# Mutational analysis of a minibinder against a CHRD domain

The target is a CHRD domain-containing protein from a Solirubrobacterales bacterium.

Target sequence: MPSRTYSVKMTGKAETPTGAPNGSASAVVTLHGKTDQVCWRFKNLKGVTDPTYAHIHKGASGTSGNIVVALSTGLNFLTKGCVASSSTLIKAIEANPHSYYVNIHSKKYTGGAVRAQL

Starting binder sequence: QETLAEAMARDPRRAFRDLAQKYIAPAEKHYYDLGRSGKDTPAERAEILKNIRGAHLSNLRQFLASQ

Co-folded model of the target and the binder:
Amino acid sequence: MPSRTYSVKMTGKAETPTGAPNGSASAVVTLHGKTDQVCWRFKNLKGVTDPTYAHIHKGASGTSGNIVVALSTGLNFLTKGCVASSSTLIKAIEANPHSYYVNIHSKKYTGGAVRAQL
Amino acid sequence: QETLAEAMARDPRRAFRDLAQKYIAPAEKHYYDLGRSGKDTPAERAEILKNIRGAHLSNLRQFLASQ
Repeated sequence: MPSRTYSVKMTGKAETPTGAPNGSASAVVTLHGKTDQVCWRFKNLKGVTDPTYAHIHKGASGTSGNIVVALSTGLNFLTKGCVASSSTLIKAIEANPHSYYVNIHSKKYTGGAVRAQL
Repeated sequence: QETLAEAMARDPRRAFRDLAQKYIAPAEKHYYDLGRSGKDTPAERAEILKNIRGAHLSNLRQFLASQ
């Protein structure tokens, strides 16, 4: 099965409550169904001071949802990496990507600084 | 206070476990602080916490490999 890749533009205005007013970043999220991995890369972080965590959440546009994949941790914010996940979750995301979003939290915007639906 | 490099030189397995435990607790607190824990069943919460711990350990290993 081929991997699925989502290239999205994250903004602060997409967060609920609203995140960093001038915040933006590019994200590439790749779902590897054969190896049960979720990989990410963030580029062009602007207006996101002191990033802490990055996740994939389940939630429609305009809503806040639960964490379904933890990407970067608070030790050092990693702009790229891969984490283990499950085939069940990967298939669920691939079936309805618009119901999931990638985001970055920061010290100031603990609920989320920038976000984009997949 | 002992640096990570000094702890790794002294006892790398213990340093890894200690660092992992130190960073997992704040990640779990962050999950609870998002205010979503009351909307989960116990099984869903356990799975979310497991994924947070797994990602934290994976990212720690990637960080240490880059040193």

All structures and outcomes below are computed predictions, not measurements.

## Variant 1

The binder mutations are Pro26 to Asn (helix 2), and Ile52 to Tyr and Ala55 to Glu (helix 3). Pro26 grazes target Tyr53, while the other two rest on target Ala70. When these enter the starting design, predicted binding declines sharply. No reliable complex emerges, possibly because two larger residues crowd Ala70.

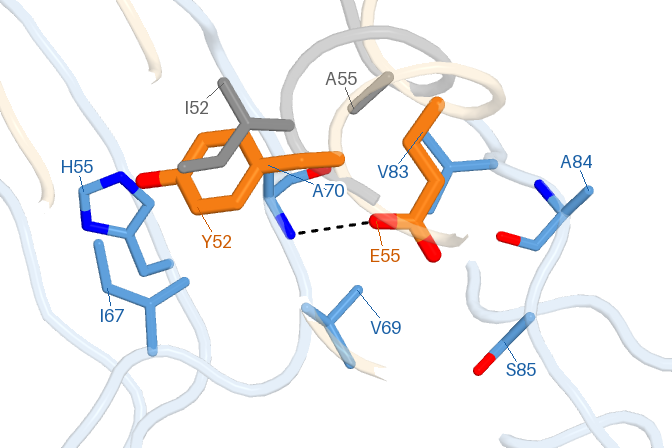
Ala55 to Glu and Ile52 to Tyr near target Val69 and Ala70, with old side chains gray, new ones orange and target residues blue. These views use one predicted model apiece and draw its polar contacts as dashes; some don't hold up in repeat predictions, and the text doesn't count them.

## Variant 2

Binder Arg36 changes to Phe, Asn51 to Asp and Ala55 to Val. Arg36, in a loop, has no stable partner; Asn51, in helix 3, skims target Val68 and Ala70; Ala55 meets Ala70. Applied to the working design, these mutations strongly disfavor modelled binding. The placement becomes uncertain, perhaps because charge or branching fits poorly beside Ala70.

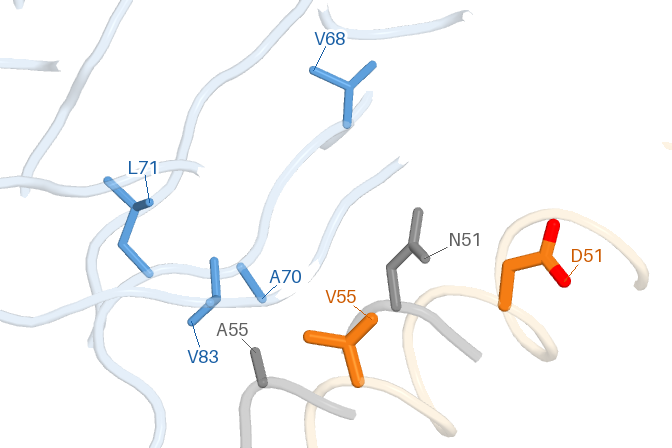
Ala55 to Val and Asn51 to Asp near target Val68 and Ala70.

## Variant 3

Binder Leu34 changes to Ala, Arg36 to Met and His56 to Phe. Leu34 (helix 2) covers target Ile67 and His105, Arg36 is unengaged, and His56 (helix 3) contacts target Thr73. The expectation is that binding weakens. Met36 reaches target Ser64 and Asn66, and Phe56 target Leu75, but Ala34 makes only glancing contacts. Lost hydrophobic packing may outweigh the gains.

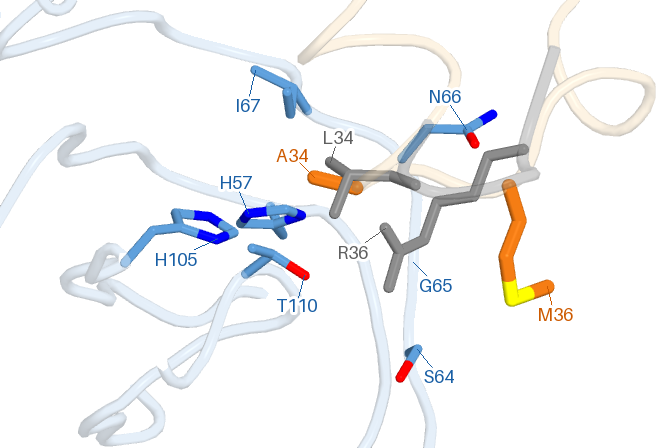
Leu34 to Ala and Arg36 to Met near target Ser64, Asn66, Ile67 and His105.

## Variant 4

Binder Leu19 changes to Val, Ala55 to Met and His56 to Phe. Leu19 (helix 2) has no lasting target contact, while Ala55 and His56 meet target Ala70 and Thr73. With these mutations, predicted binding falls steeply. No dependable pose remains. Phe56 permits one in variant 3, so suspicion falls more on Met55 or Val19.

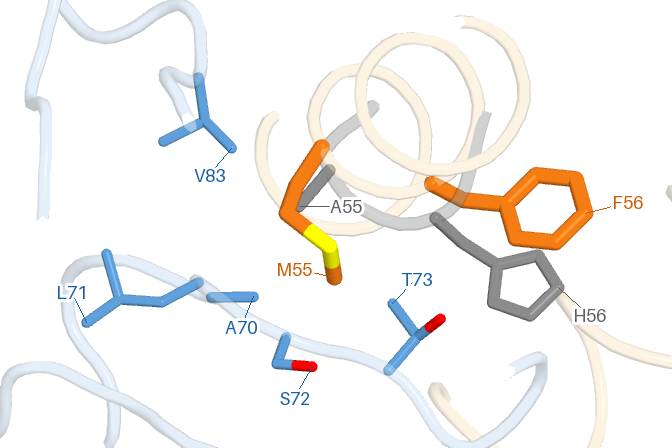
Ala55 to Met and His56 to Phe near target Ala70 and Thr73.

## Variant 5

Binder Tyr31 changes to Arg (helix 2), and Leu60 to Val and Phe63 to Tyr (helix 3). Tyr31 lies against target Ile67, Leu60 brushes target Leu75, and Phe63 covers Leu75 and Asn76. Together, the mutations disfavor computed binding. Val60 meets Leu75 and Tyr63 retains only Asn76. Arg31 scarcely reaches Ile67, and binder Leu34 also loses it, so uncovering this hydrophobic residue is a plausible cost.

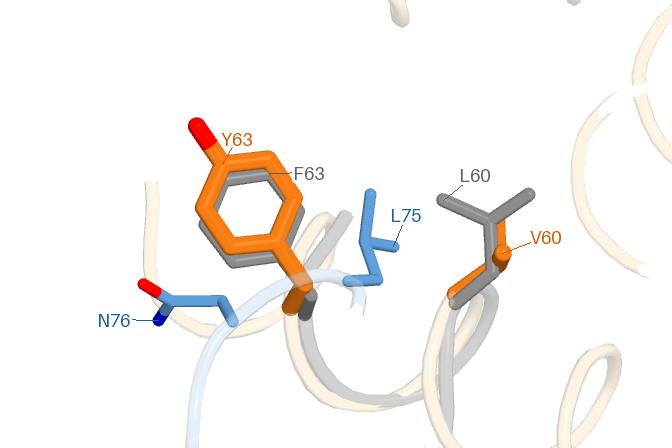
Phe63 to Tyr and Leu60 to Val near target Leu75 and Asn76.

## Variant 6

Binder Arg36, without a steady target partner, changes to Ser. Binding is expected to remain about the same. Ser36 hydrogen-bonds to target Asn66, apparently to little benefit, and is not retained.

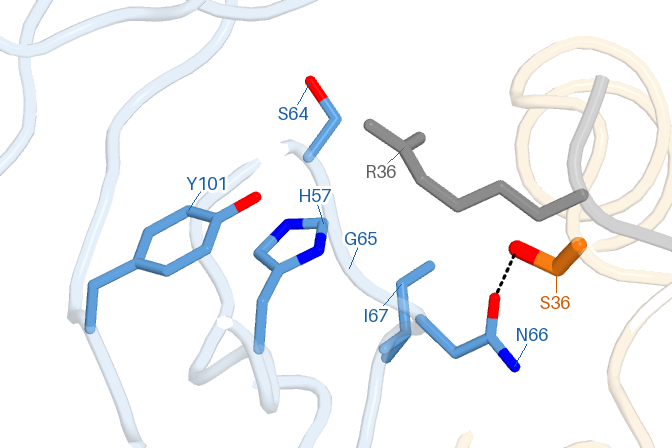
Arg36 to Ser near target Asn66.

## Variant 7

Binder Asp40, a loop residue hydrogen-bonded to target Asn66, changes to Gln. When this mutation enters the working design, predicted binding improves. Gln40 lies against Asn66 and hydrogen-bonds to the target's Ile67 backbone, plausibly because its longer, neutral amide can donate a hydrogen bond where aspartate cannot. This becomes the working design.

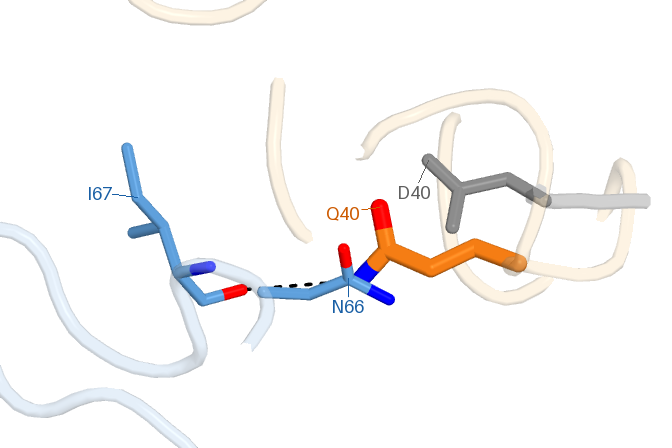
Asp40 to Gln near target Asn66 and Ile67.

## Variant 8

Binder Tyr23 changes to Glu (helix 2), Pro26 to Leu and Ile48 to Thr (helix 3). Tyr23 contacts target Leu75, Pro26 grazes target Tyr53, and Ile48 rests on target Ile67 and Val68. Applied together, the mutations favor modelled binding. Glu23 and Thr48 hydrogen-bond to the target backbone at Leu75 and Ile67, respectively, while Leu26 remains peripheral. Those bonds, or removal of a helix-straining proline, could explain the gain. All three carry forward.

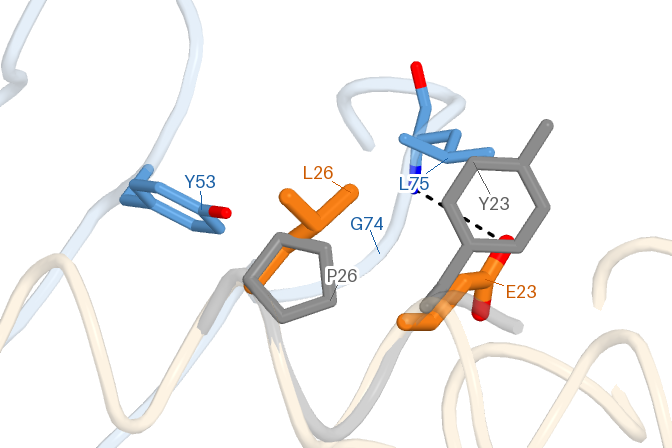
Tyr23 to Glu and Pro26 to Leu near target Tyr53, Gly74 and Leu75.

## Variant 9

Binder Gln40 changes to Leu, Asn51 to Val and Gln62 to Gly. Gln40 meets target Asn66, Asn51 target Val69, and Gln62 (helix 3) lightly touches target Leu78, Lys80 and Gly81. The prediction is much weaker binding. No credible complex forms; three amides disappear, and glycine may loosen the helix.

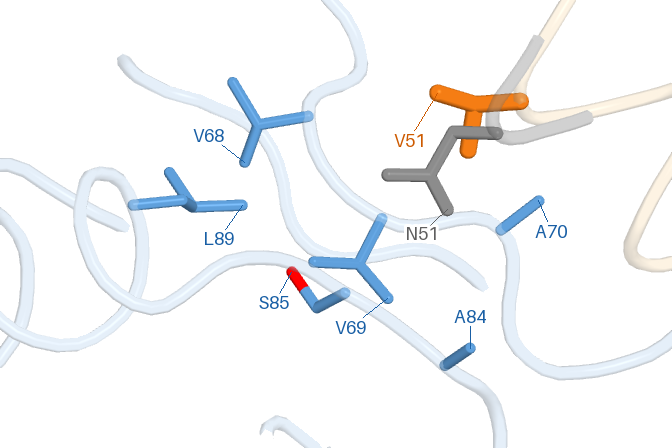
Asn51 to Val near target Val68, Val69 and Ala70.

## Variant 10

Binder Ala27 changes to Ile (helix 2), Lys39 to Glu (loop) and Asn51 to Arg. Ala27 skims target Tyr53 and Thr73, Lys39 skims target Asn66, and Asn51 contacts target Val69. When these are introduced, computed binding declines severely. The pose is unresolved, and added bulk at binder position 27 or 51 may be responsible.

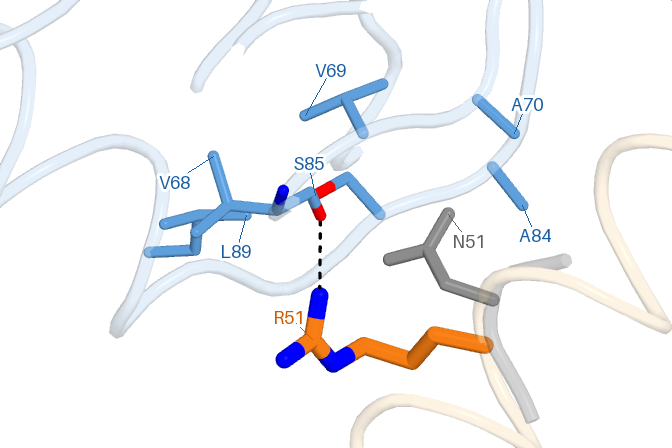
Asn51 to Arg near target Val68, Val69 and Ala70.

## Variant 11

Binder Ala25 changes to Gly (helix 2), and His56 to Val and Ser58 to Ala (helix 3). Ala25 has no regular target contact, His56 hydrogen-bonds to target Thr73, and Ser58 to the target's Cys82 backbone. In the working design, this combination favors predicted binding. Val56 still contacts Thr73, Ala58 brushes target Cys82 and Val83, and Gly25 stays unengaged. Despite the lost hydrogen bonds, binder Asn59 gains packing on Thr73 and Phe63 on target Leu75, suggesting that smaller side chains seat the helix better. All three are kept.

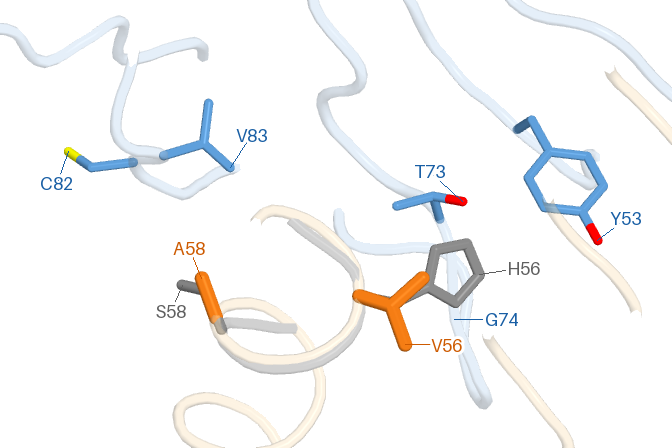
His56 to Val and Ser58 to Ala near target Thr73, Cys82 and Val83.

## Variant 12

Binder Asn59, in helix 3, changes to Tyr. The asparagine hydrogen-bonds to the target backbone at Leu71 and Thr73 and nestles against Ser72, Thr73 and Leu78. Binding is expected to weaken. Tyr59 reaches target Gly74, Leu75 and Asn76 but gives up both original bonds, probably because the ring is too large for the amide's site.

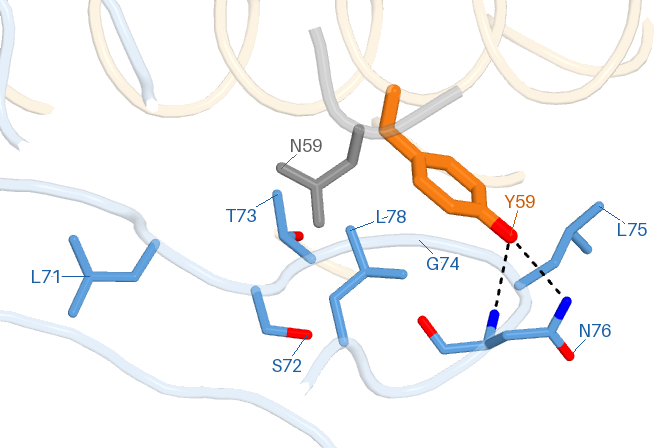
Asn59 to Tyr near target Leu71, Thr73, Asn76 and Leu78.

## Variant 13

Binder Asn59, bridging the target backbone at Leu71 and Thr73, changes to Asp. With this mutation, modelled binding drops sharply. Asp59 still bonds to Thr73 but loses Leu71. Since the size is nearly unchanged, the likely cause is replacement of a hydrogen-bond donor by a partly buried charge.

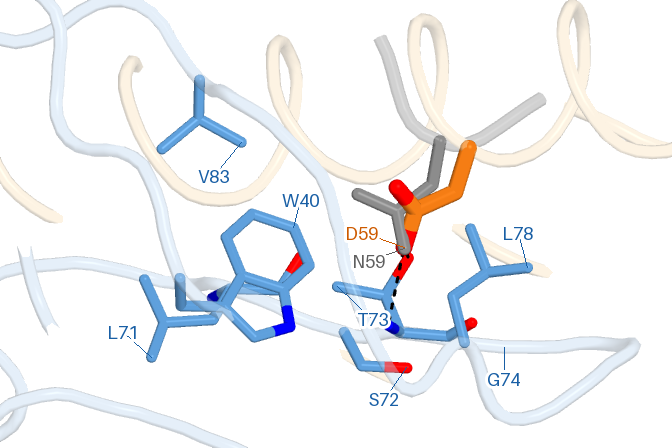
Asn59 to Asp near target Leu71, Ser72 and Thr73.

## Variant 14

Binder Ala55 changes to Lys, Ala58 to Leu and Asn59 to Tyr. The alanines lie by target Ala70 and Cys82, respectively, and Asn59 bonds to target Leu71 and Thr73. Applied together, these strongly disfavor predicted binding. No reliable pose survives. Tyr59 alone is less damaging, implicating extra bulk at position 55 or 58.

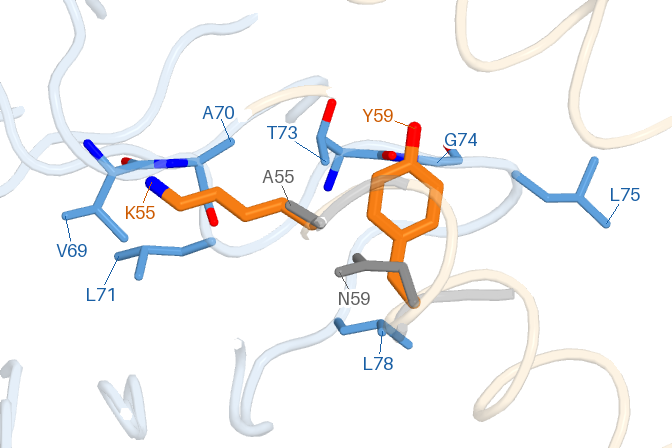
Asn59 to Tyr and Ala55 to Lys, laid onto the earlier design's pose, near target Ala70, Leu71 and Thr73.

## Variant 15

Binder Arg36 changes to Phe. The arginine now contacts target Ser64 and hydrogen-bonds to target Tyr101 and the backbone of Gly65 and Gly111. The expectation is essentially unchanged binding. Phe36 lies along target Ser64, Gly65 and Asn66, perhaps offsetting the lost bonds with packing. It is not adopted.

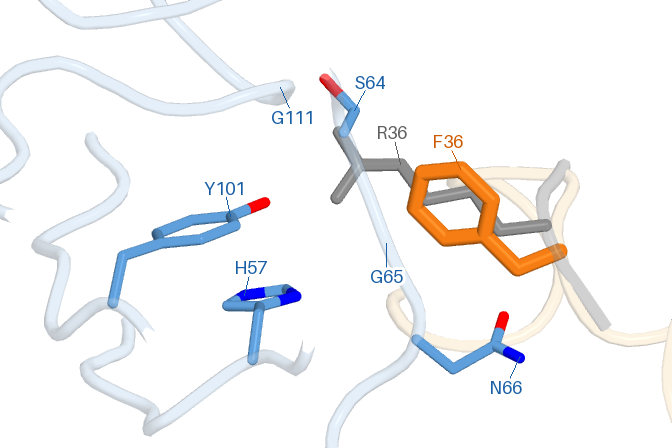
Arg36 to Phe near target Ser64, Gly65, Asn66 and Tyr101.

## Variant 16

Binder Phe63, resting on target Leu75 and Asn76, changes to Tyr. When it is introduced, computed binding holds steady. Tyr63 keeps both contacts, suggesting that the hydroxyl is tolerated but adds little. The working design keeps Phe63.

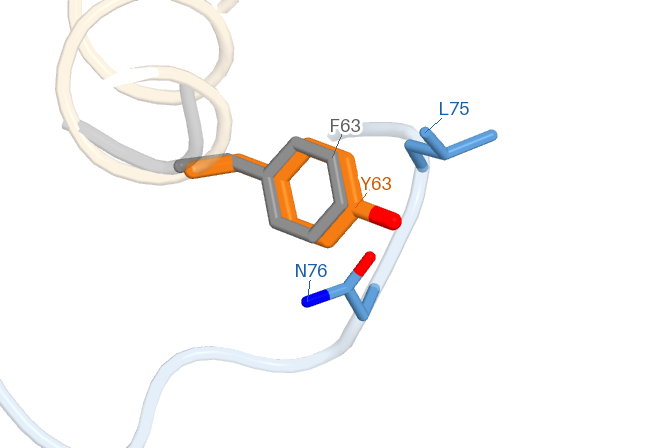
Phe63 to Tyr near target Leu75 and Asn76.

## Variant 17

Binder Gln40 changes to Tyr, Asn59 to Glu and Phe63 to Met. Gln40 meets target Asn66, Asn59 bonds to target Leu71 and Thr73, and Phe63 covers target Leu75 and Asn76. Applied to the working design, the mutations markedly disfavor predicted binding. Tyr40 bonds to the Asn66 backbone, but Met63 loses Asn76 and Glu59 loses Leu71. The parallel with Asp59 points to the acid, although its effect is not isolated.

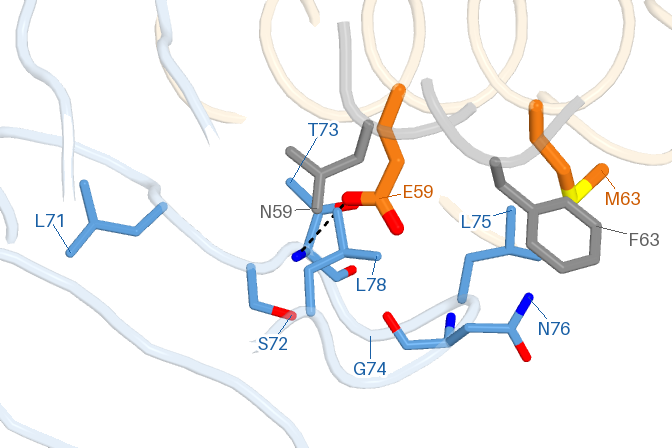
Asn59 to Glu and Phe63 to Met near target Leu71, Thr73, Leu75 and Asn76.

## Final design and target preferences

The best design is variant 11, which also carries the mutations of variants 7 and 8. Its interface is modelled confidently, and its predicted binding far exceeds that of the starting design.

Final binder sequence: QETLAEAMARDPRRAFRDLAQKEIGLAEKHYYDLGRSGKQTPAERAETLKNIRGAVLANLRQFLASQ

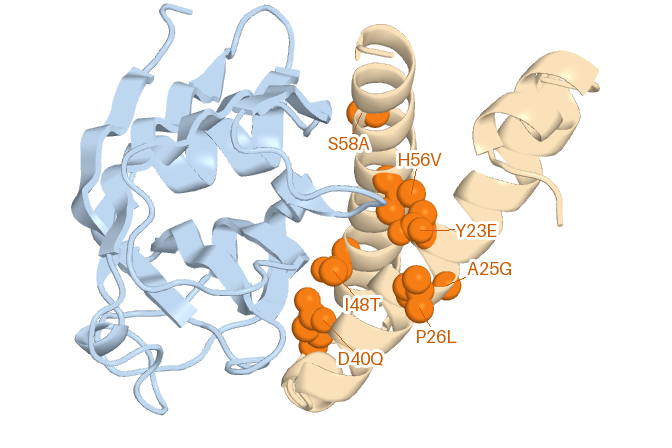
The final complex, with the target pale blue, the binder pale orange and side chains differing from the start as orange spheres.

The predictions most clearly favor a small, neutral amide at binder position 59, bonded to the target backbone at Leu71 and Thr73, and disfavor an acid or a large ring there. They also prefer Gln to Asp at position 40, beside target Asn66.

Evidence from combined mutations favors keeping helix 3 compact, with Asn51 and Ala55 against target Val69 and Ala70, Val56 at Thr73, and Ala58 near Cys82. Every variant that replaces Asn51 or enlarges Ala55 loses a reliable pose, although neither position is tested alone. The favored design also covers target Ile67 and His105 with the large hydrophobic side chains of binder Tyr31 and Leu34, and places binder Thr48 at Ile67 and Glu23 at target Gly74 and Leu75.

Binder position 63 accepts either Phe or Tyr over target Leu75 and Asn76, and loop position 36 tolerates varied chemistry. The changes to avoid, by these predictions, are those that uncover target Ile67, crowd Ala70 or break the hydrogen bond to Leu71.